The target was the PTS system fructose-specific transporter subunit IIA from Acholeplasma.

Target sequence: MKLLQLEHIEFDVTVENKDALFTYLANKLYDLNRVTGANEIKEALLKREKDISTGVGDGIGIPHTKDSSVLFPTVLYLRLKEVVPYEALDGISVKDVFCIVMPTSYNKEHLVILSKIAQALLDETKAKLIRTEENKEVVFEALKKEIMSVWN

Starting minibinder sequence: NEEEMKEVKKMFKRLQKKEKKLSNAVDRFAEEDEEIDEEEVEKMMEEFEYETLPILKLYFEVKKQ

Structure prediction before any mutation:
């Protein structure tokens, strides 16, 4: 199954808080058949988040984890309808969510997904396209180009 | 400021070099039919992840100035 598919991209998502966001992510991964269990992947994402928060500023969160419940490497991109408080100590809120889940096994084509997303976000032109374009297919192709370009 | 932004971008370029080095190492193990120590590779991937987030956080903090 492919790392990124059109249905991995959602706009105008409403969640009330960070816990509800992680529940939403886990349920979506389960409904897409990417994980063996929603509870397991939610717990893995929360465990990783408690280590070092994945809120990076500018309204961006990058929740990510590796877990034995993950069947296929998966990237989700969500635009939240309203910002969600994400890290209270830093006052960070999130509106754009790039979720990355991986099996515990290794696959080199997906090894550096986080690096490719970060590279795209450091490019103002690419980031603006990905984060503001209203046509979901255009966002999908732009994000796909960044995270699948060299190892397709 | 521009000096801080240059430093952040330099930090990220060093991270990209590490990523390519890791990818090449994995390719060499596969091509030479050598058994890959999955635990060692996972540790290297964790180090890479823990380096990426602080750089990205710094980028947005500098950009906000």
């Amino acid at each position: 199954m492919k790392l990124l598919q059109l249905e991995h991209i959602e706009f105008d998502v409403t969640v009330e808080n960070k816990d509800a966001l992680f529940t939403y992510l886990a349920n979506k991964l389960y409904d897409l058949n990417r994980v063996t269990g929603a509870n397991e992947i939610k717990e893995a994402l929360l465990k990783r988040e408690k280590d070092i928060s994945t809120g990076v500023g500018d309204g961006i969160g990058i929740p990510h984890t590796k877990d034995s419940s993950v069947l296929f490497p998966t990237v989700l991109y969500l635009r939240l309808k309203e910002v969600v408080p994400y890290e209270a100590l830093d006052g960070i809120s999130v509106k754009d969510v790039f979720c990355i889940v991986m099996p515990t096994s290794y696959n080199k084509e997906h090894l550096v997904i986080l690096s490719k997303i970060a590279q795209a976000l450091l490019d103002e032109t690419k980031a603006k396209l990905i984060r503001t374009e209203e046509n979901k297919e255009v966002v999908f192709e732009a994000l796909k180009k960044e995270i699948m370009s060299v190892w397709n | 400021n521009e000096e801080e932004m240059k430093e952040v971008k330099k930090m990220f370029k060093r991270l990209q070099k590490k990523e390519k080095k890791l990818s090449n190492a994995v390719d060499r193990f596969a091509e030479e039919d050598e058994e890959i120590d999955e635990e060692e590779v996972e540790k290297m991937m964790e180090e890479f992840e823990y380096e990426t987030l602080p750089i990205l956080k710094l980028y947005f903090e500098v950009k906000k100035q």

All structures were computed, and the effect of each replacement was inferred from a model's assessment of the interface rather than measured.

## Trial 1: positions 23 and 45

The binder received Ser23 to Leu and Met45 to Gln. Ser23 had no stable contact, while Met45 lay against target Tyr106 and Leu111. The pair was predicted to strengthen binding and became the running best. Leu23 reached target Lys108 and Leu111, and Gln45 kept only Leu111. The larger leucine may have covered more nonpolar surface, though neither replacement was tested alone.

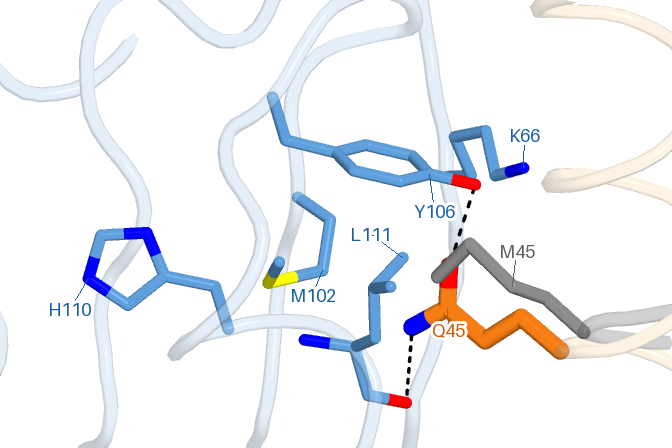
Met45 to Gln near target Tyr106 and Leu111, with the old side chain gray, the new one orange and target residues blue. In every panel, a dashed line is a polar contact in that particular model; the text counts only contacts that most of the models share.

## Trial 2: positions 26 and 34

Val26 to Ile changed a residue resting on target Lys108, and Glu34 to Pro changed a loop residue with no lasting contact. Predicted affinity was about the same, and neither was kept. Ile26 only brushed target Lys108 and Leu111, and Pro34 found no partner.

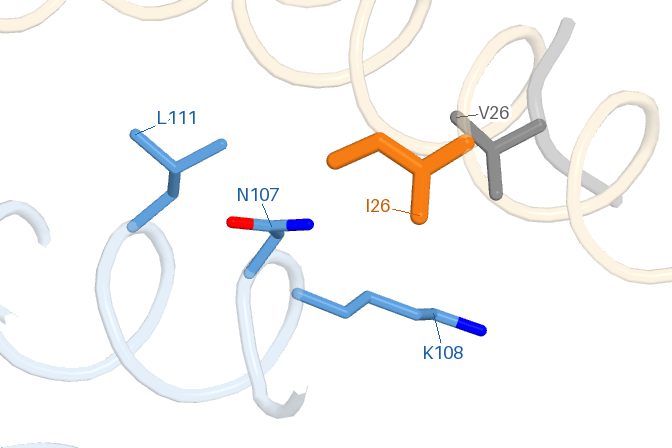
Val26 to Ile near target Lys108 and Leu111, with the old binder overlaid on the new pose.

## Trial 3: positions 12, 16, 27 and 52

This trial combined Phe12 to Ala, Gln16 to Asn, Asp27 to Glu and Thr52 to Pro. On the target, Phe12 had covered Ala118, Gln119 and Leu122, Gln16 had hydrogen-bonded to Gln119, Asp27 had paired with Lys108, and Thr52 had touched Leu114. The variant was predicted to bind far more weakly and was dropped. It could not be placed reliably. Proline lacks a backbone amide hydrogen and may have disrupted the binder's second helix.

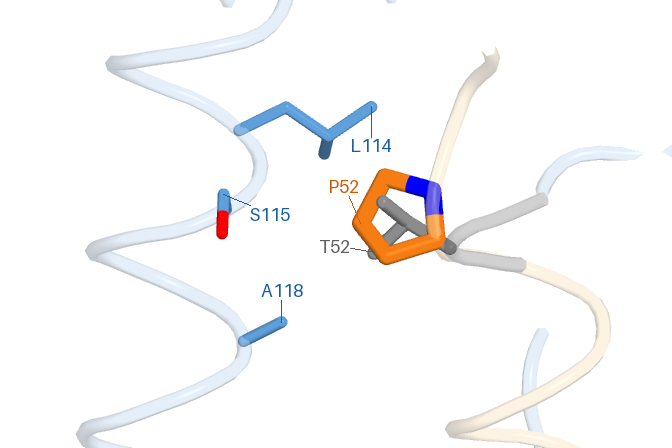
Thr52 to Pro near target Leu114, Ser115 and Ala118.

## Trial 4: positions 26, 32, 48 and 61

Val26 to Ile came with Glu32 to Gly, Phe48 to Met and Glu61 to Arg. Only Val26 had consistently touched the target, at Lys108. Predicted affinity was higher, and all four entered the running best. Ile26 contacted target Lys108 and Leu111, Met48 grazed Ser115, and the other two made no stable contact. Ile26 had brought no gain in trial 2, so it probably was not the sole cause.

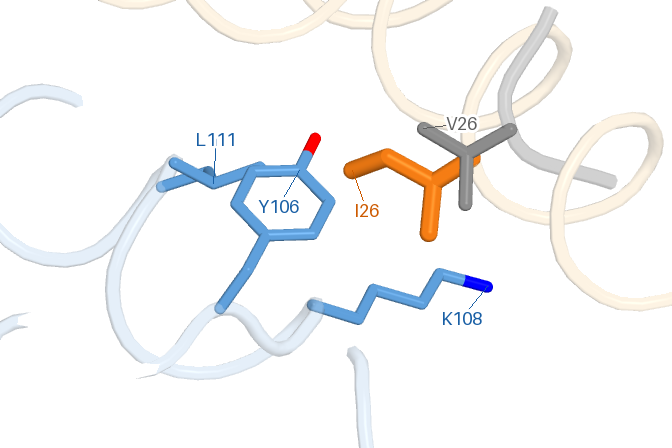
Val26 to Ile near target Tyr106, Lys108 and Leu111.

## Trial 5: positions 12 and 45

Phe12 to Ala removed the ring lying on target Ala118, Gln119 and Leu122, while Gln45 to Met changed a neighbor of target Leu111. This was predicted to weaken binding and was discarded. Met45 regained target Tyr106, but Ala12 scarcely reached Leu122. Either replacement could have been responsible.

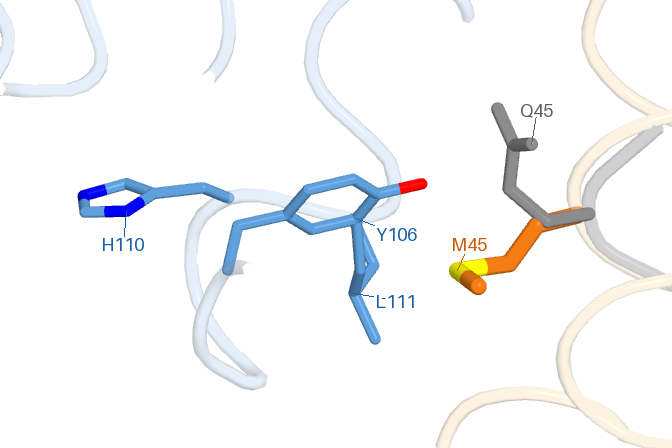
Gln45 to Met near target Tyr106, His110 and Leu111.

## Trial 6: positions 26 and 27

Ile26 to Val was paired with Asp27 to Glu. Ile26 had touched target Lys108 and Leu111, and Asp27 had formed a salt bridge with that lysine. Predicted affinity hardly moved, so the running best stood. Val26 kept only target Lys108 and Glu27 lost the bridge, suggesting that this charge pair contributed little.

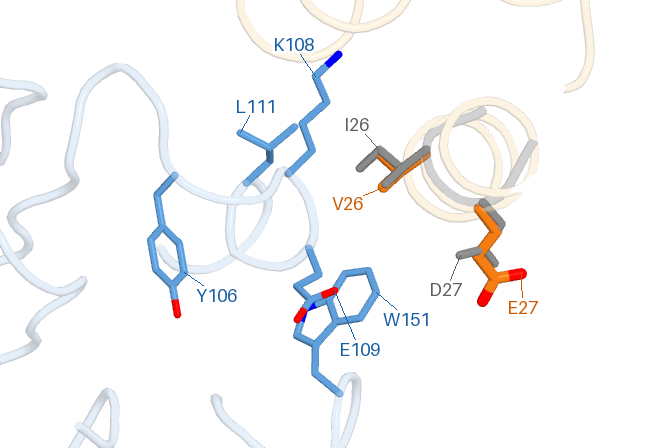
Ile26 to Val and Asp27 to Glu near target Lys108 and Leu111.

## Trial 7: positions 12 and 57

Phe12 to Ala, facing target Ala118, Gln119 and Leu122, was combined with Lys57 to Arg. Lys57 had touched target Val56 and hydrogen-bonded to the Ser53 backbone. The variant was predicted to bind about as tightly and was not adopted. Ala12 again lost most contact, but binder Ile55 met target Leu122, and Arg57 added a hydrogen bond to the target's Gly55 backbone. Either these compensated, or the ring mattered less than its contacts implied.

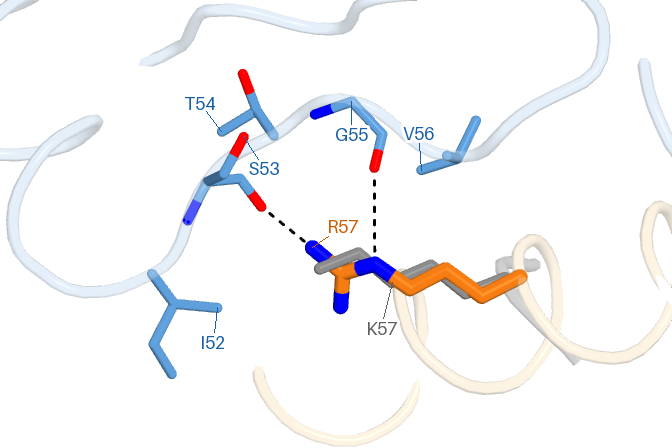
Lys57 to Arg near target Ser53, Gly55 and Val56.

## Trial 8: position 15

Leu15 to Phe enlarged a residue that only grazed target Ser115. The design was predicted to bind more tightly and became the running best. Phe15 lightly touched target Leu111 and Ser115. Binder Glu19 and Met48 took over from Ile26 and Gln45 against that leucine, and Glu49 gained a salt bridge to target Lys66. The benefit may therefore have come indirectly, through repacking.

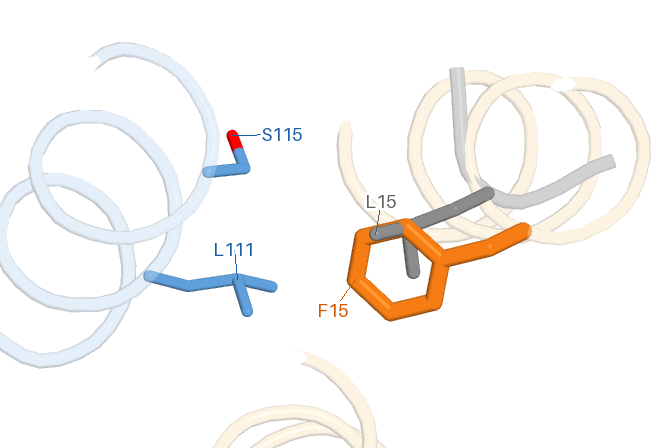
Leu15 to Phe near target Leu111 and Ser115.

## Trial 9: positions 23, 45, 59 and 60

The replacements were Leu23 to Lys, Gln45 to Asn, Tyr59 to Ile and Phe60 to Tyr. On the target, Leu23 had touched Lys108 and Val112, Gln45 had brushed Asn107 and Lys108, Tyr59 had hydrogen-bonded to the Leu122 backbone, and Phe60 had covered the loop residues Val56, Gly57, Asp58 and Ile60. Predicted affinity was far lower, and none was retained. The binder shifted, Lys23 moved to target Trp151, and Ile59 lost the hydrogen bond, while Tyr60 kept the loop contacts. Placing a charge at a packing position may have encouraged the shift.

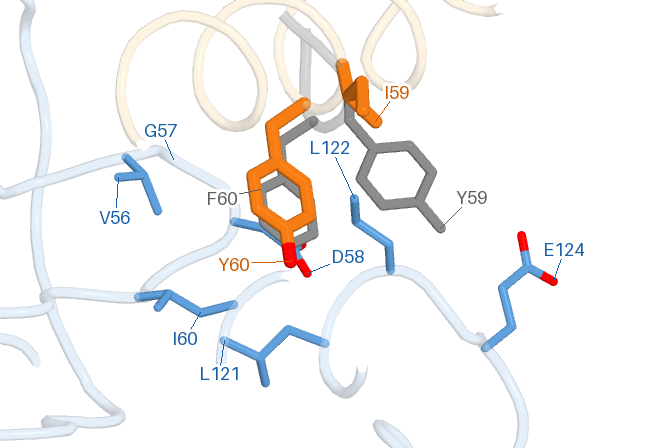
Phe60 to Tyr and Tyr59 to Ile near target Val56, Asp58 and Leu122.

## Trial 10: position 57

Lys57 to Arg was tried alone. The lysine now lay on target Val56 and formed a salt bridge with Asp90. Predicted binding was essentially unchanged, so lysine stayed. Arg57 kept the packing and exchanged the bridge for hydrogen bonds to the target backbone at Ser53 and Gly55, apparently an even trade.

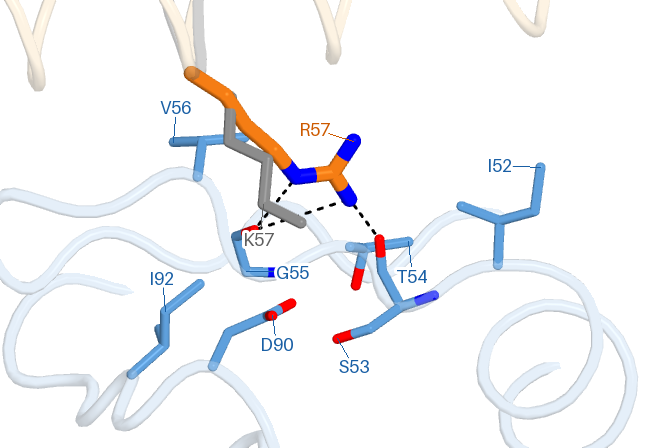
Lys57 to Arg near target Ser53, Gly55, Val56 and Asp90.

## Trial 11: positions 12, 49, 50 and 60

Phe12 to Tyr accompanied Glu49 to Asp, Tyr50 to Lys and Phe60 to Asp. On the target, Phe12 had covered the patch around Ala118, Glu49 had engaged Lys66 and His110, Tyr50 had touched Arg48, Asp51 and Ile52, and Phe60 had covered the Val56 loop. The set was predicted to weaken binding greatly and was rejected. Tyr12 lost target Ala118, the shorter Asp49 lost both polar partners, and Lys50 had no stable contact. Asp60 sat near target Asp58, so repulsion probably compounded these losses.

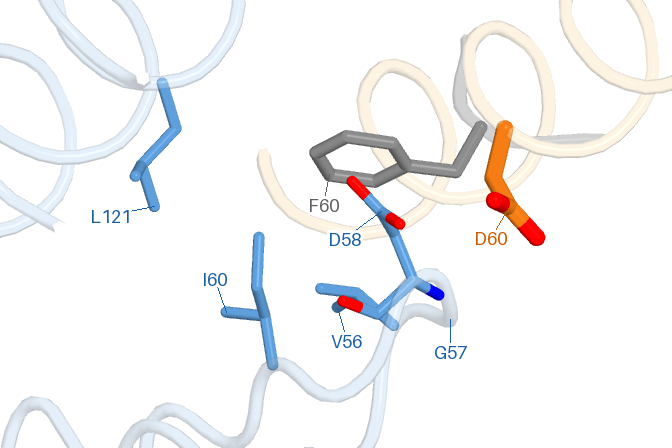
Phe60 to Asp near target Val56, Gly57 and Asp58.

## Trial 12: positions 48 and 57

Met48 to Phe changed a residue resting on target Leu111, and Lys57 to Arg changed the partner of target Val56 and Asp90. Predicted affinity was much lower, leaving the running best in place. Phe48 contacted target Leu111 and Ser115, while binder Phe12, Gln16 and Glu19 lost contacts. Since Arg57 alone had been neutral, Phe48 was the likely cause. Its rigid ring may have fitted less well than flexible methionine, particularly with binder Phe15 now near the same patch.

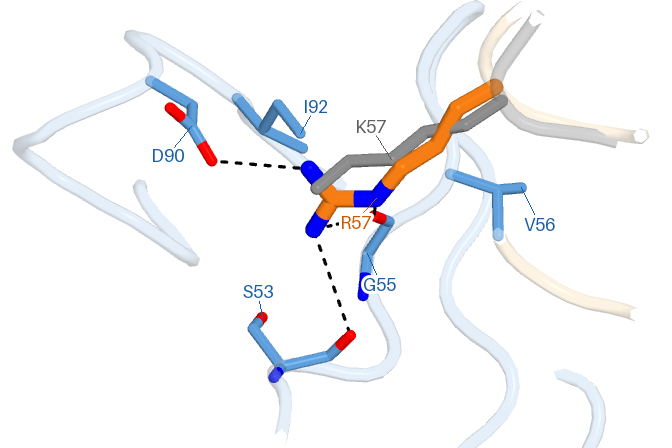
Lys57 to Arg near target Ser53, Gly55 and Asp90.

## Trial 13: positions 30 and 52

Ala30 to Val was made with Thr52 to Ala. Ala30 had no regular partner, whereas Thr52 lay against target Leu114. The variant was predicted to bind more weakly and was set aside. Val30 still lacked a partner and Ala52 still touched the leucine, so local contacts did not explain the result. Elsewhere, Met48 left target Leu111 and Glu49 lost its bridge to target Lys66, which may have contributed.

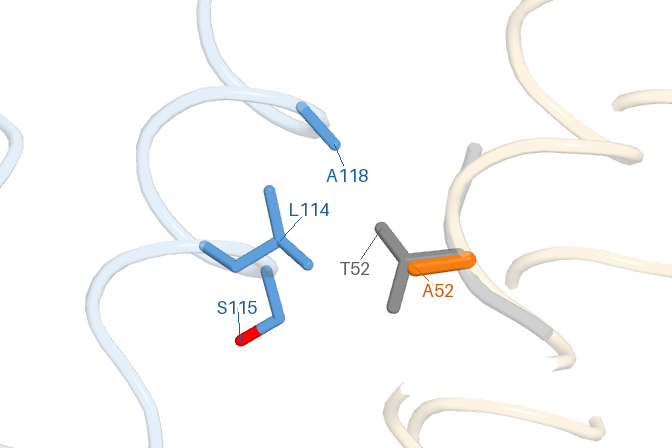
Thr52 to Ala near target Leu114, Ser115 and Ala118.

## Trial 14: positions 49, 56, 57 and 59

The second helix received Glu49 to Gln, Leu56 to Phe, Lys57 to Tyr and Tyr59 to Ile. Their target partners had been Lys66 and His110 for Glu49; Val56, Ala118, Leu121 and Leu122 for Leu56; Val56 and Asp90 for Lys57; and Leu122 for Tyr59. The replacements were predicted to weaken binding sharply and were not kept. No dependable binding geometry emerged. Removing charges used in salt bridges and crowding the leucine site were both plausible causes.

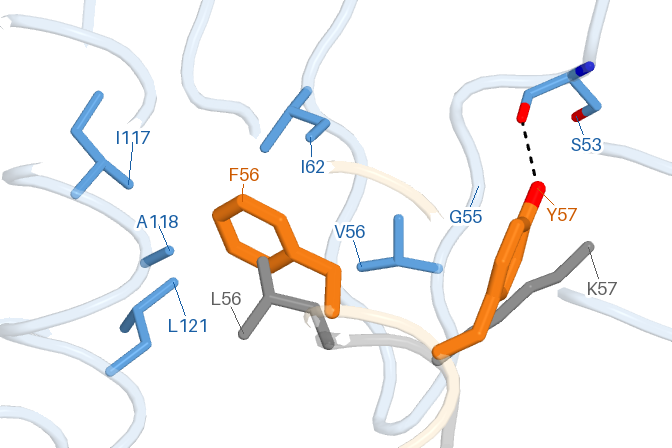
Leu56 to Phe and Lys57 to Tyr near target Val56, Ala118 and Leu121.

## Trial 15: positions 19, 23, 48 and 60

This trial joined Glu19 to Phe, Leu23 to Phe, Met48 to Arg and Phe60 to Leu. On the target, Glu19 had contacted Leu111 and Ser115, Leu23 had touched Lys108 and Val112, Met48 had rested on Leu111, and Phe60 had covered the Val56 loop. Predicted affinity was far lower, and the variant was dropped. Its placement was too uncertain to interpret, although extra bulk and a positive charge around target Leu111 may have been hard to accommodate.

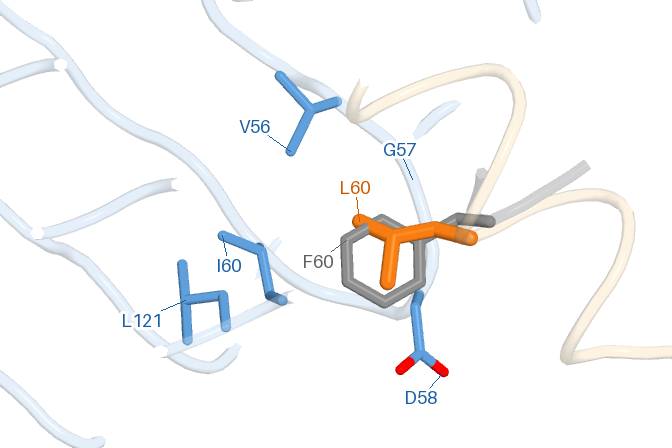
Phe60 to Leu near target Val56, Asp58 and Ile60.

## Trial 16: positions 12, 19, 49 and 53

The binder received Phe12 to Gln, Glu19 to Asp, Glu49 to Asn and Leu53 to Ile. Their target partners had been Ala118, Gln119 and Leu122 for Phe12; Leu111 and Ser115 for Glu19; Lys66 and His110 for Glu49; and Thr54, Val56, Ile62 and His64 for Leu53. The design was predicted to bind much more weakly and was discarded. Ile53 kept the same partners, and Asp19 gained polar links to target Lys116 and Gln119. These apparently could not offset the losses, which included most packing at position 12 and the salt bridge at position 49.

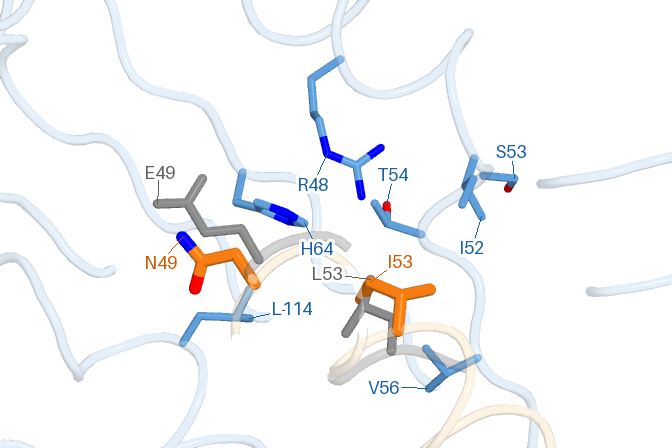
Leu53 to Ile and Glu49 to Asn near target Thr54, His64 and Leu114.

## The resulting design

The best design came from trial 8 and was predicted to bind far more tightly than the start. It carried Leu15 to Phe, Ser23 to Leu, Val26 to Ile, Glu32 to Gly, Met45 to Gln, Phe48 to Met and Glu61 to Arg.

Final sequence: NEEEMKEVKKMFKRFQKKEKKLLNAIDRFAEGDEEIDEEEVEKMQEEMEYETLPILKLYFRVKKQ

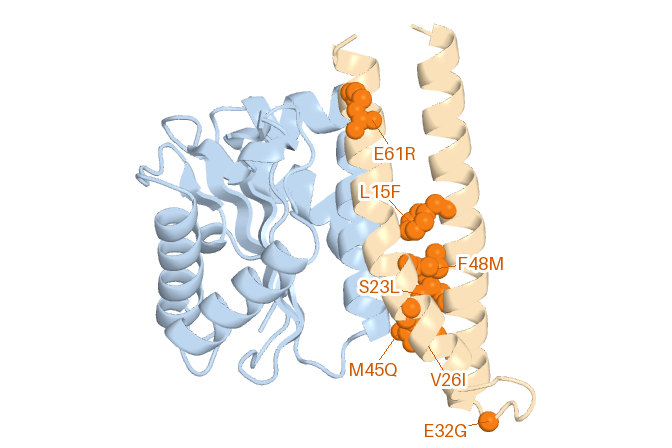
The final complex, with the target pale blue, the binder pale orange and side chains that differ from the start as orange spheres.

The predictions favored nonpolar binder side chains around target Lys108, Leu111 and Val112. Evidence was clearest for phenylalanine at position 15 and methionine rather than phenylalanine at 48, while Leu23 and Ile26 entered only alongside other replacements. Binder Phe12, Thr52, Leu56 and Tyr59 covered the target helix from Leu114 to Leu122, and Leu53 and Phe60 covered the target's Val56 loop. Binder Gln16, Glu19, Glu49 and Tyr50 supplied polar links, although their individual value was not isolated. Position 57 accepted lysine or arginine, and the Asp27 salt bridge appeared dispensable.

The predictions disfavored combinations that put proline in the second helix, placed an acid beside target Asp58, introduced charge at packing positions 23 or 48, or shortened or neutralized binder Glu49.